# Designing a nanobody against the helical face of a DUF222 protein

The most distinctive feature of this site is an arginine on a helix. It offers a long greasy stem that side chains can pack along and a positive charge that an acid can pair with. The target is a DUF222 domain-containing protein from Solirubrobacterales, and the sequence shown may be only one of its domains. The binder is a nanobody. Everything below, structures and effects alike, comes from a structural model: likely, but not tested in the laboratory.

Target sequence: MDGLQMTTPGPQHLRALERANRVRLARAELKRRIADGEVSAAEVLLSSPWEASSMAIGDVLMSQRRWGSTRCRKFLAMFRLAETKSVGSLTERQRHALAAQLDAHASIERGACRIDVAPELVSA

Starting nanobody: EVQLVESGGGVVQPGGSLRLSCAASGSISIIYGMAWYRQAPGKQRELVALILPNGSTFSADSVKGRFTISRVNAKDTVYLQMNSLRPEDTALYYCYMFTKRGKSGSSYWGQGTLVTVSS

Co-folded model of the target and the binder:
């Protein structure tokens, strides 16, 4: 009974592969949408859509433009979160705190250029 | 629109204490969370402490055990009690308040209050 039949894919095995491929493609599309600004990383962490639930939070964060591993680690250090922790395993408290800090970070970048005075402009 | 006014900054010796306060005014909507950030000279603005409606808090490791954030929901007021102050705590401290879901335009900054820790 064992031997020969175990090398032939069954319907259950094929359905698992199809589901895995759907998840992979949906995540690739989600990362693209985050990079393009179509959806914010904050909203993804808050809502935990089905394709994101098993993604690492670092992967969500680093899908944002100009976000590399260094920025990601500094951001997560406040919350004592590893970048490998899955989105689905975040508590409600962690979701709101992370989203709030992402919004603050974006606001800081927008506001930083409004008030700064270049050194040349200050010199007489 | 919501306006935030910080107070309580000043000059203090190392080991000293200060209490910062921040009050919201204007068209106050449902404020979900409140926080303090700081920006030292030449550094990026960083989160110091955050408080949520249920009393849950997050604090930077550099201030844990020394700084305590608290809030008075009925007044939309947040406090930062700063104890055992060190020279590296010298910074402009900003109040930050946000509504639920992190919506763009649903967060607010104060203008900052200066804390200087020097001997």
């Amino acid at each position: 009974m064992d031997g020969l039949q175990m090398t032939t894919p069954g319907p259950q095995h094929l359905r698992a592969l199809e589901r895995a491929n759907r998840v992979r493609l949906a995540r690739a599309e989600l990362k693209r949408r985050i990079a393009d600004g179509e959806v914010s990383a904050a909203e993804v962490l808050l809502s935990s859509p089905w394709e994101a639930s098993s993604m690492a939070i670092g992967d969500v964060l680093m899908s944002q433009r100009r976000w590399g591993s260094t920025r990601c680690r500094k951001f997560l250090a406040m919350f004592r979160l590893a970048e490998t922790k899955s989105v689905g395993s975040l508590t409600e408290r962690q979701r709101h705190a992370l989203a709030a800090q992402l919004d603050a970070h974006a606001s800081i970048e927008r506001g930083a250029c409004r008030i700064d005075v270049a050194p040349e402009l200050v010199s007489a | 629109e919501v306006q935030l006014v910080e107070s309580g900054g000043g000059v203090v010796q190392p080991g000293g204490s200060l209490r910062l306060s921040c009050a919201a005014s204007g068209s106050i909507s449902i404020i979900y969370g409140m926080a303090w950030y700081r920006q030292a000279p030449g550094k990026q603005r960083e989160l110091v402490a955050l408080i949520l409606p249920n009393g849950s808090t997050f604090s930077a490791d550099s201030v844990k055990g020394r700084f305590t954030i608290s809030r008075v929901n009925a007044k939309d007021t947040v406090y930062l009690q700063m104890n055992s102050l060190r020279p590296e705590d010298t910074a402009l401290y900003y109040c930050y308040m946000f509504t639920k879901r992190g919506k763009s335009g649903s967060s607010y900054w104060g203008q900052g209050t200066l804390v200087t820790v020097s001997s």

Residues are numbered sequentially along each chain, not by an antibody scheme.

The arginine is target R93. Target residues H96, A97, A100, A104 and I108 follow at intervals of three or four, as expected for one face of a helix. In the starting design, binder L52, S56 and F58 pack on R93, Y32 packs on H96, L50 on A97, F98 on A100, and Y96 and W109 on A104. At the edge, binder D61 forms a salt bridge with target R80, while binder K64 sits uncomfortably close to that same positive charge.

## L52P/F98V

Variant L52P/F98V, scored against the target: a large predicted loss in affinity. The starting design stays the parent. L52, in CDR2, packs on target R93, and F98, in CDR3, packs on target A100. With both replaced, the model finds no pose it can trust, so there are no new contacts to read. Both replacements remove apolar bulk, which may matter, but the pair cannot be separated here.

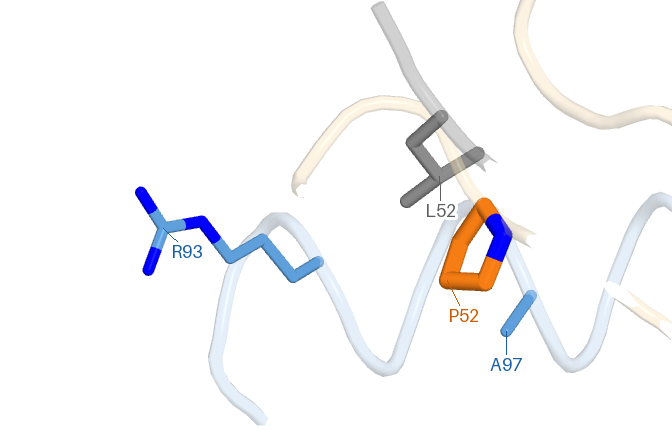
Close-up of L52P, old side chain gray and new one orange, with target residues R93 and A97 in blue. Each close-up shows one of several predicted models, with close polar atoms joined by dashes; the text counts only contacts that most of the models share.

## P53G

Mutation: P53G, in CDR2. Predicted binding call: weakened relative to the parent, which is kept. Neither the proline nor the glycine holds a steady contact with the target. The pose shifts, and binder W109 now also packs on target S107. That added contact does not account for the loss; glycine's greater backbone freedom is one possible cause.

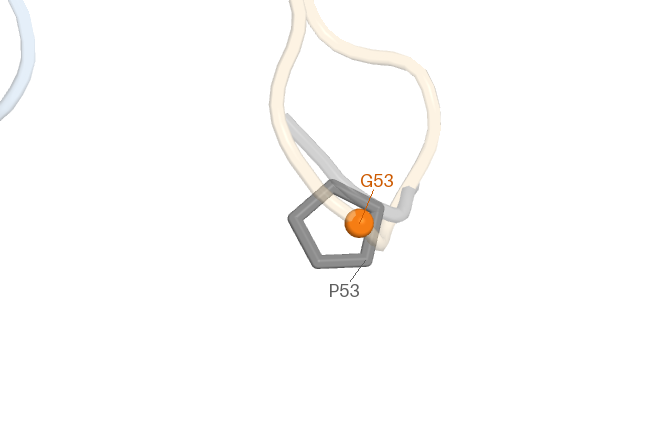
Close-up of P53G, with the old binder laid onto the new pose and no target residue close enough to be drawn.

## N54D/S56Y/S104G

N54D/S56Y/S104G in the binder is expected to raise affinity for the target, and this design becomes the new parent. In CDR2, N54 touches nothing steadily, whereas D54 forms a salt bridge with target R93. Y56 packs on R93, as S56 does, but with a larger aromatic surface. In CDR3, position 104 has no steady contact before or after. The pose also shifts, and binder R101 gains salt bridges with target E43 and D103 and packs on L46. Opposite charges probably help, though the three replacements arrive together and none can claim the gain alone.

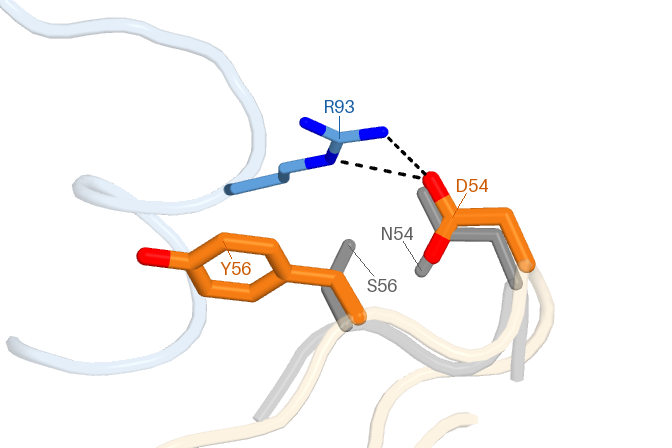
Close-up of S56Y and N54D beside target residue R93.

## S29F

Our model estimates that S29F, in CDR1, diminishes binding, so the parent stands. Neither side chain at position 29 holds the target steadily. The change shows up elsewhere, as the pose shifts: L52 gains packing on target H96, but Y32 loses it, F58 lets go of target M78, and R101 loses its salt bridge with target E43. A bulky phenylalanine may disturb how the loop settles.

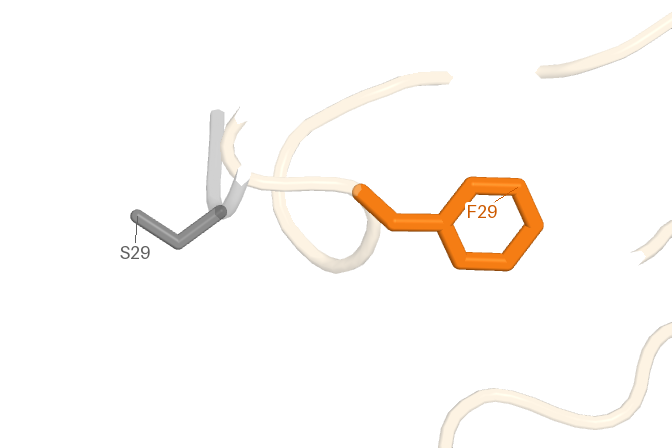
Close-up of S29F, with the old binder laid onto the new pose and no target residue close enough to be drawn.

## G105T

The interface with the target after G105T is plausibly more stable than the parent's, and T105 is carried forward. Glycine at this CDR3 position makes no steady contact; threonine grazes target E43, L46 and D103. Around it, Y32 gains packing on L46, and L52 on H96 and A97. There are costs too: L47 leaves M78, K100 leaves H96, and R101 loses its salt bridge with E43. As the only replacement, G105T owns the predicted gain, perhaps because a small side chain fills space that glycine leaves open.

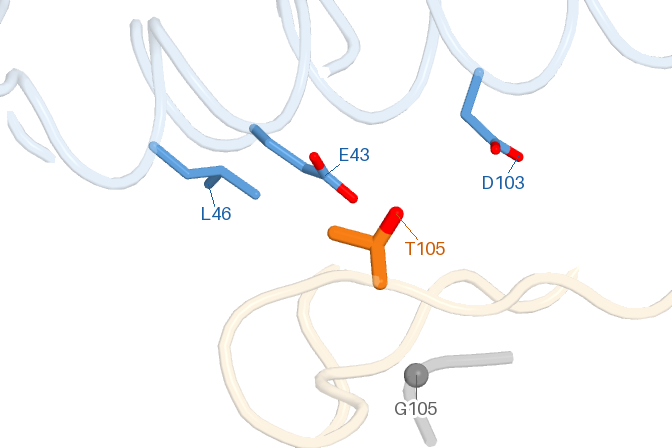
Close-up of G105T beside target residues E43, L46 and D103.

## D54Y/Y96F/S107T

Variant D54Y/Y96F/S107T, scored against the target: a large predicted loss in affinity, and the parent is retained. In that parent, D54 pairs with target R93. Y96, in CDR3, packs on target A100 and A104 and hydrogen-bonds to the backbone of A100 and to D103. Binder S107, also in CDR3, hydrogen-bonds to D103. The triple variant yields no dependable pose. Tyrosine at 54 lacks the acid's charge and phenylalanine at 96 lacks the hydroxyl, so either could contribute; the trial does not say which does.

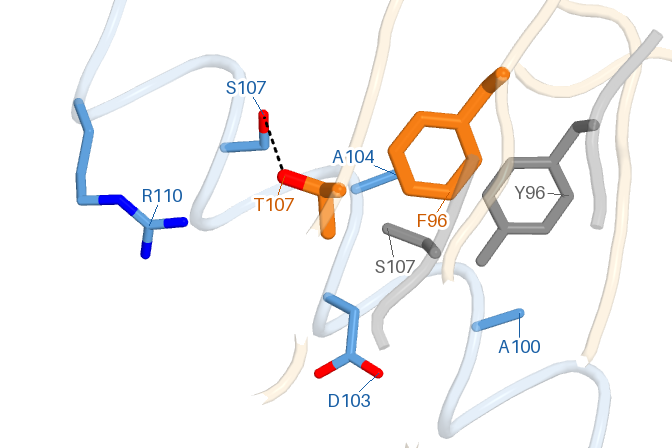
Close-up of Y96F and S107T with target residues A100, D103, A104, S107 and R110.

## L52P alone

Mutation: L52P. Predicted binding call: weakened relative to the parent, which remains in place. This time the replacement stands by itself. Leucine packs on target R93, H96 and A97; proline keeps only R93, while neighbouring L47 regains packing on M78. The loss of apolar contact with H96 and A97 plausibly outweighs that return.

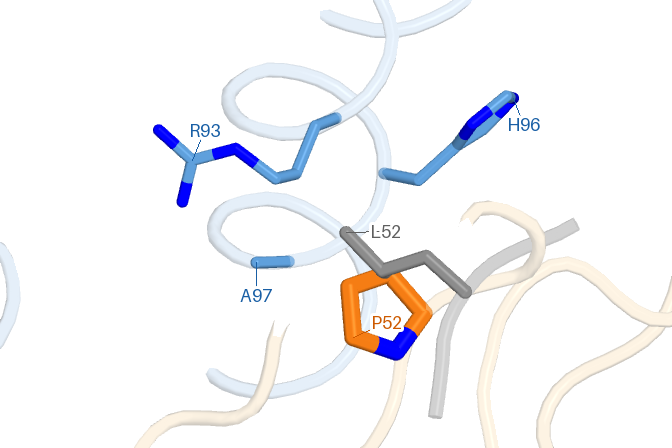
Close-up of L52P with target residues R93, H96 and A97.

## G104L/S107R

G104L/S107R in the binder is expected to lower affinity for the target by a large margin, and the parent is unchanged. G104 only grazes target E43, while binder S107 hydrogen-bonds to target D103. No reliable pose emerges for the variant. Both replacements put far larger side chains into CDR3, and crowding is a reasonable suspicion, but the contacts cannot confirm it.

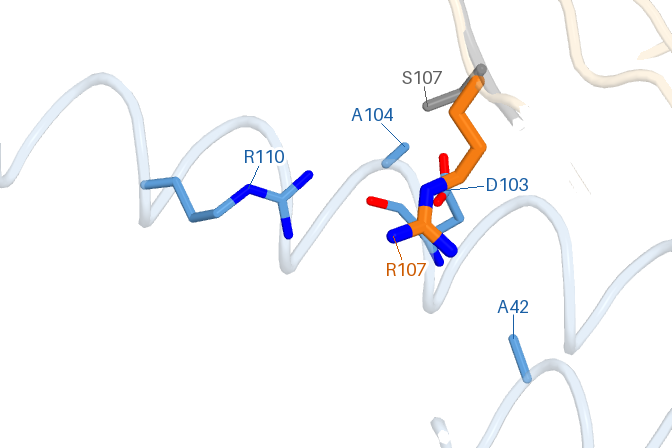
Close-up of S107R, with the variant laid onto the earlier design's pose and target residues A42, D103, A104 and R110.

## G33A/P53G

Our model estimates that G33A/P53G boosts binding, and both replacements join the parent. A33, in CDR1, brushes target A100, where G33 makes no steady contact. At position 53, proline's packing on target H96 disappears with glycine. The pose shifts: Y37 gains packing on target Q101 but leaves I108, L50 leaves A97, and D61 forms its salt bridge with target R80. P53G was predicted to weaken the starting design, so its effect may depend on the surrounding sequence, or G33A may outweigh it here. The pair does not tell us which.

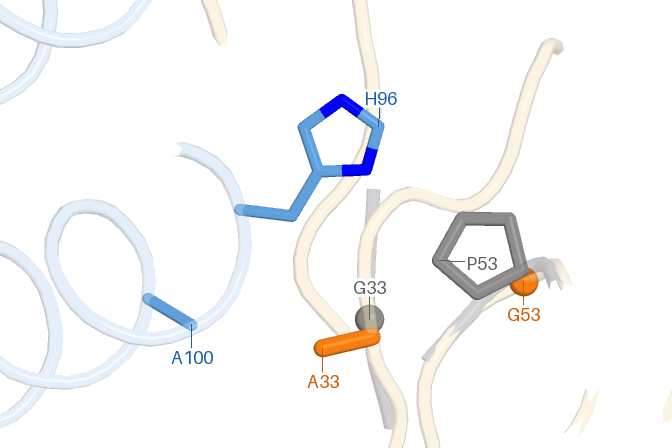
Close-up of P53G and G33A with target residues H96 and A100.

## F98Y

The interface with the target after F98Y is plausibly about as stable as before, so the parent keeps its phenylalanine. In CDR3, F98 packs on target L46, A99, A100 and D103; tyrosine keeps all but L46. Y37 regains I108 and T105 gains a hydrogen bond to E43, while D61 loses its salt bridge with R80. Both side chains are aromatic and similar in size, which may be why the gains and losses roughly balance.

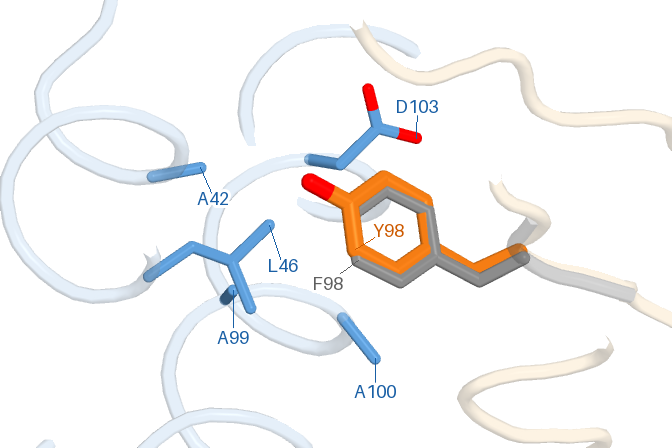
Close-up of F98Y with target residues A42, L46, A99, A100 and D103.

## Y32H/L52N

Variant Y32H/L52N, scored against the target: a predicted loss in affinity, leaving the parent as it was. In CDR1, Y32 packs on target L46 and H96; histidine keeps only L46. In CDR2, N52 gives up leucine's packing on R93, H96 and A97 for a hydrogen bond to the backbone of R93. Nearby, R45 gains I115, L50 gains A97 and F58 gains F79. Exchanging apolar packing for a polar contact probably suits this surface poorly, though Y32H may share the blame.

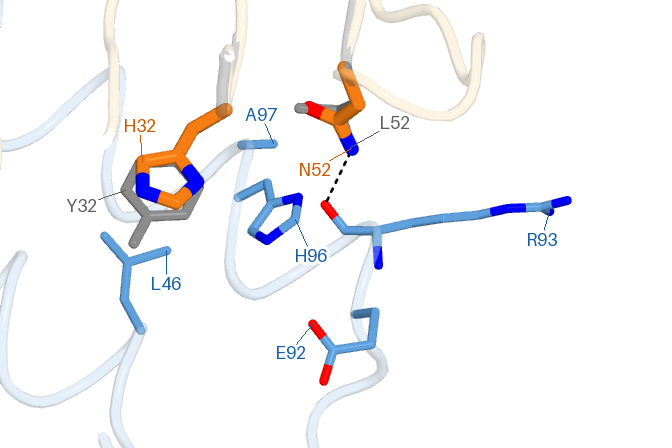
Close-up of L52N and Y32H, with the old binder laid onto the new pose and target residues L46, E92, R93, H96 and A97.

## Y32W/L52Y/S107Q

Mutation: Y32W/L52Y/S107Q. Predicted binding call: greatly weakened relative to the parent, which carries on. Many contacts survive: W32 still packs on target L46 and H96, Y52 on R93 and A97, and Q107 still reaches D103. But L52's packing on H96 goes, and as the pose shifts, Y96 loses its hydrogen bond to D103 and F98 leaves L46. The larger side chains may push neighbours out of place; no single one can be singled out.

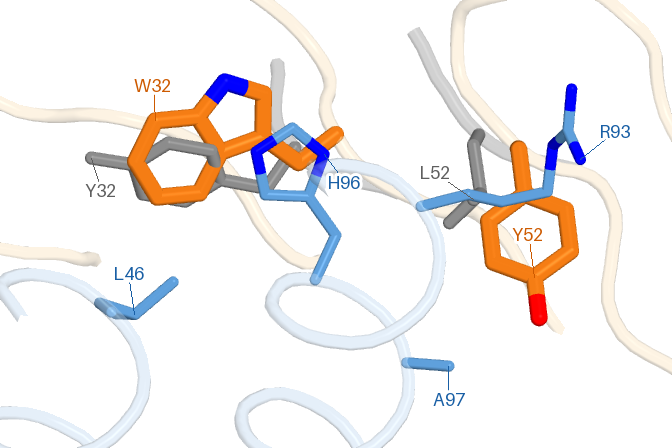
Close-up of L52Y and Y32W with target residues L46, R93, H96 and A97.

## Y96N/S107R

Y96N/S107R in the binder is expected to lower affinity for the target sharply, and the parent holds. N96 has no steady contact, so the tyrosine's packing and hydrogen bonds all vanish. R107 does form a salt bridge with target D103, yet the binder sits in a different pose. One new charge pair apparently cannot make up for the rest.

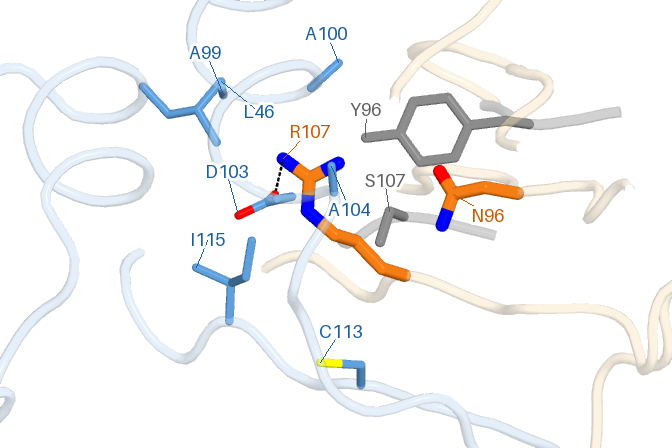
Close-up of S107R and Y96N with target residues L46, A99, A100, D103, A104, C113 and I115.

## Y96P

Our model estimates that Y96P diminishes binding, and the parent keeps Y96. Here the position is tested alone. Proline makes no steady contact; Y32 moves in to pack on target A99 and A100 and to hydrogen-bond to D103, but F98 leaves L46 and A99, and binder S107 loses D103. Proline has neither the aromatic ring nor the hydroxyl, and Y32 seems to replace them only in part.

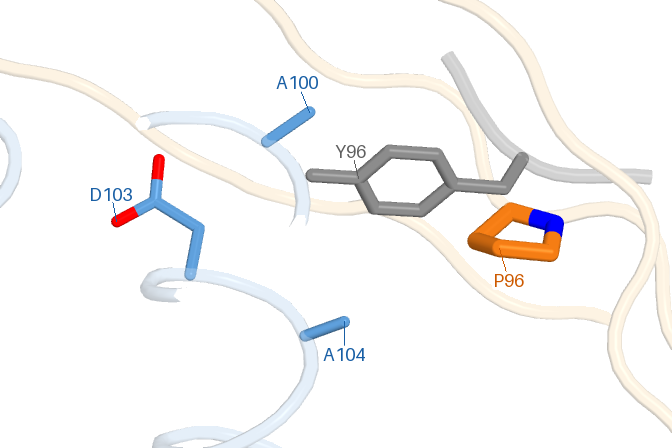
Close-up of Y96P with target residues A100, D103 and A104.

## Y32Q/L52A/D54T

The interface with the target after Y32Q/L52A/D54T is plausibly much less stable, and the parent survives again. Q32 merely grazes L46 and H96, A52 keeps only H96, and T54 swaps the salt bridge with R93 for light touches on E92 and H96. L50 regains A97, F58 gains F79, and the backbone of T57 hydrogen-bonds to R93. The shared theme is lost bulk and lost charge, with the blame undivided.

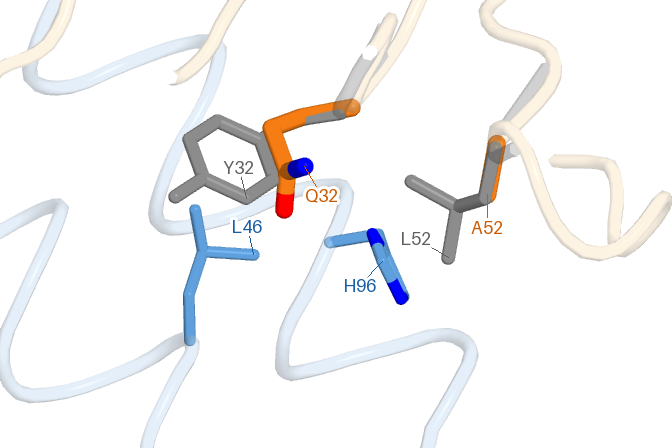
Close-up of L52A and Y32Q, with the old binder laid onto the new pose and target residues L46 and H96.

## D54W/Y96E/G104Y

Variant D54W/Y96E/G104Y, scored against the target: a large predicted loss in affinity, so the parent is not replaced. The binder takes a different pose. W54 packs on target W67, R71, F75, M78, Q101 and H105, while E96 and Y104 only graze R114 and E120. Plentiful contacts for one tryptophan evidently do not offset losing D54's pairing with R93 and Y96's contacts.

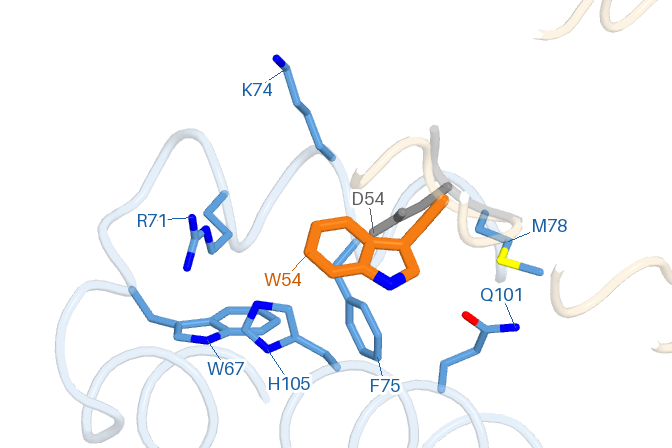
Close-up of D54W, with the old binder laid onto the new pose and target residues W67, R71, K74, F75, M78, Q101 and H105.

## The final design

The best design is the parent left by G33A/P53G. It also carries N54D, S56Y, S104G and G105T, and is predicted to bind far better than the starting nanobody.

Final nanobody: EVQLVESGGGVVQPGGSLRLSCAASGSISIIYAMAWYRQAPGKQRELVALILGDGYTFSADSVKGRFTISRVNAKDTVYLQMNSLRPEDTALYYCYMFTKRGKGTSSYWGQGTLVTVSS

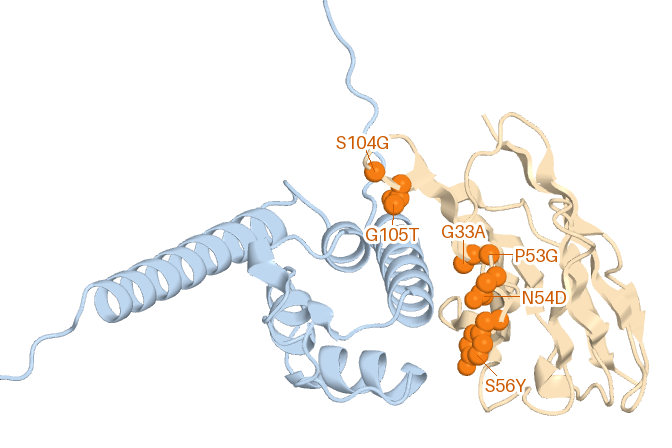
The whole final complex, target pale blue and binder pale orange, with the side chains that differ from the start shown as orange spheres.

## What this target wants from a binder

The predictions favor a medium-sized apolar side chain at binder position 52, against target R93, H96 and A97. Leucine does best: proline alone weakens binding, and asparagine, tyrosine and alanine appear only in losing combinations. Beside it, an acid at 54 and an aromatic at 56 suit R93. They came in together, so their shares are unknown, but every later design without D54 fares far worse, always with other changes.

In CDR3, tyrosine at 96 is favored for joining aromatic packing with hydrogen bonds near target A100 and D103; proline alone is costly. Position 98 accepts phenylalanine or tyrosine equally. Threonine at 105 is the clearest single gain. Serine at 107 looks worth keeping for its bond to D103, though its replacements were never tested alone. The same caution applies to tyrosine at 32, which packs on L46 and H96.

The predictions advise against phenylalanine at 29, and against judging a replacement by its own contacts alone, since new ones often come with a worse overall fit. Glycine at 53 depends on context, so it should be retested whenever its surroundings change.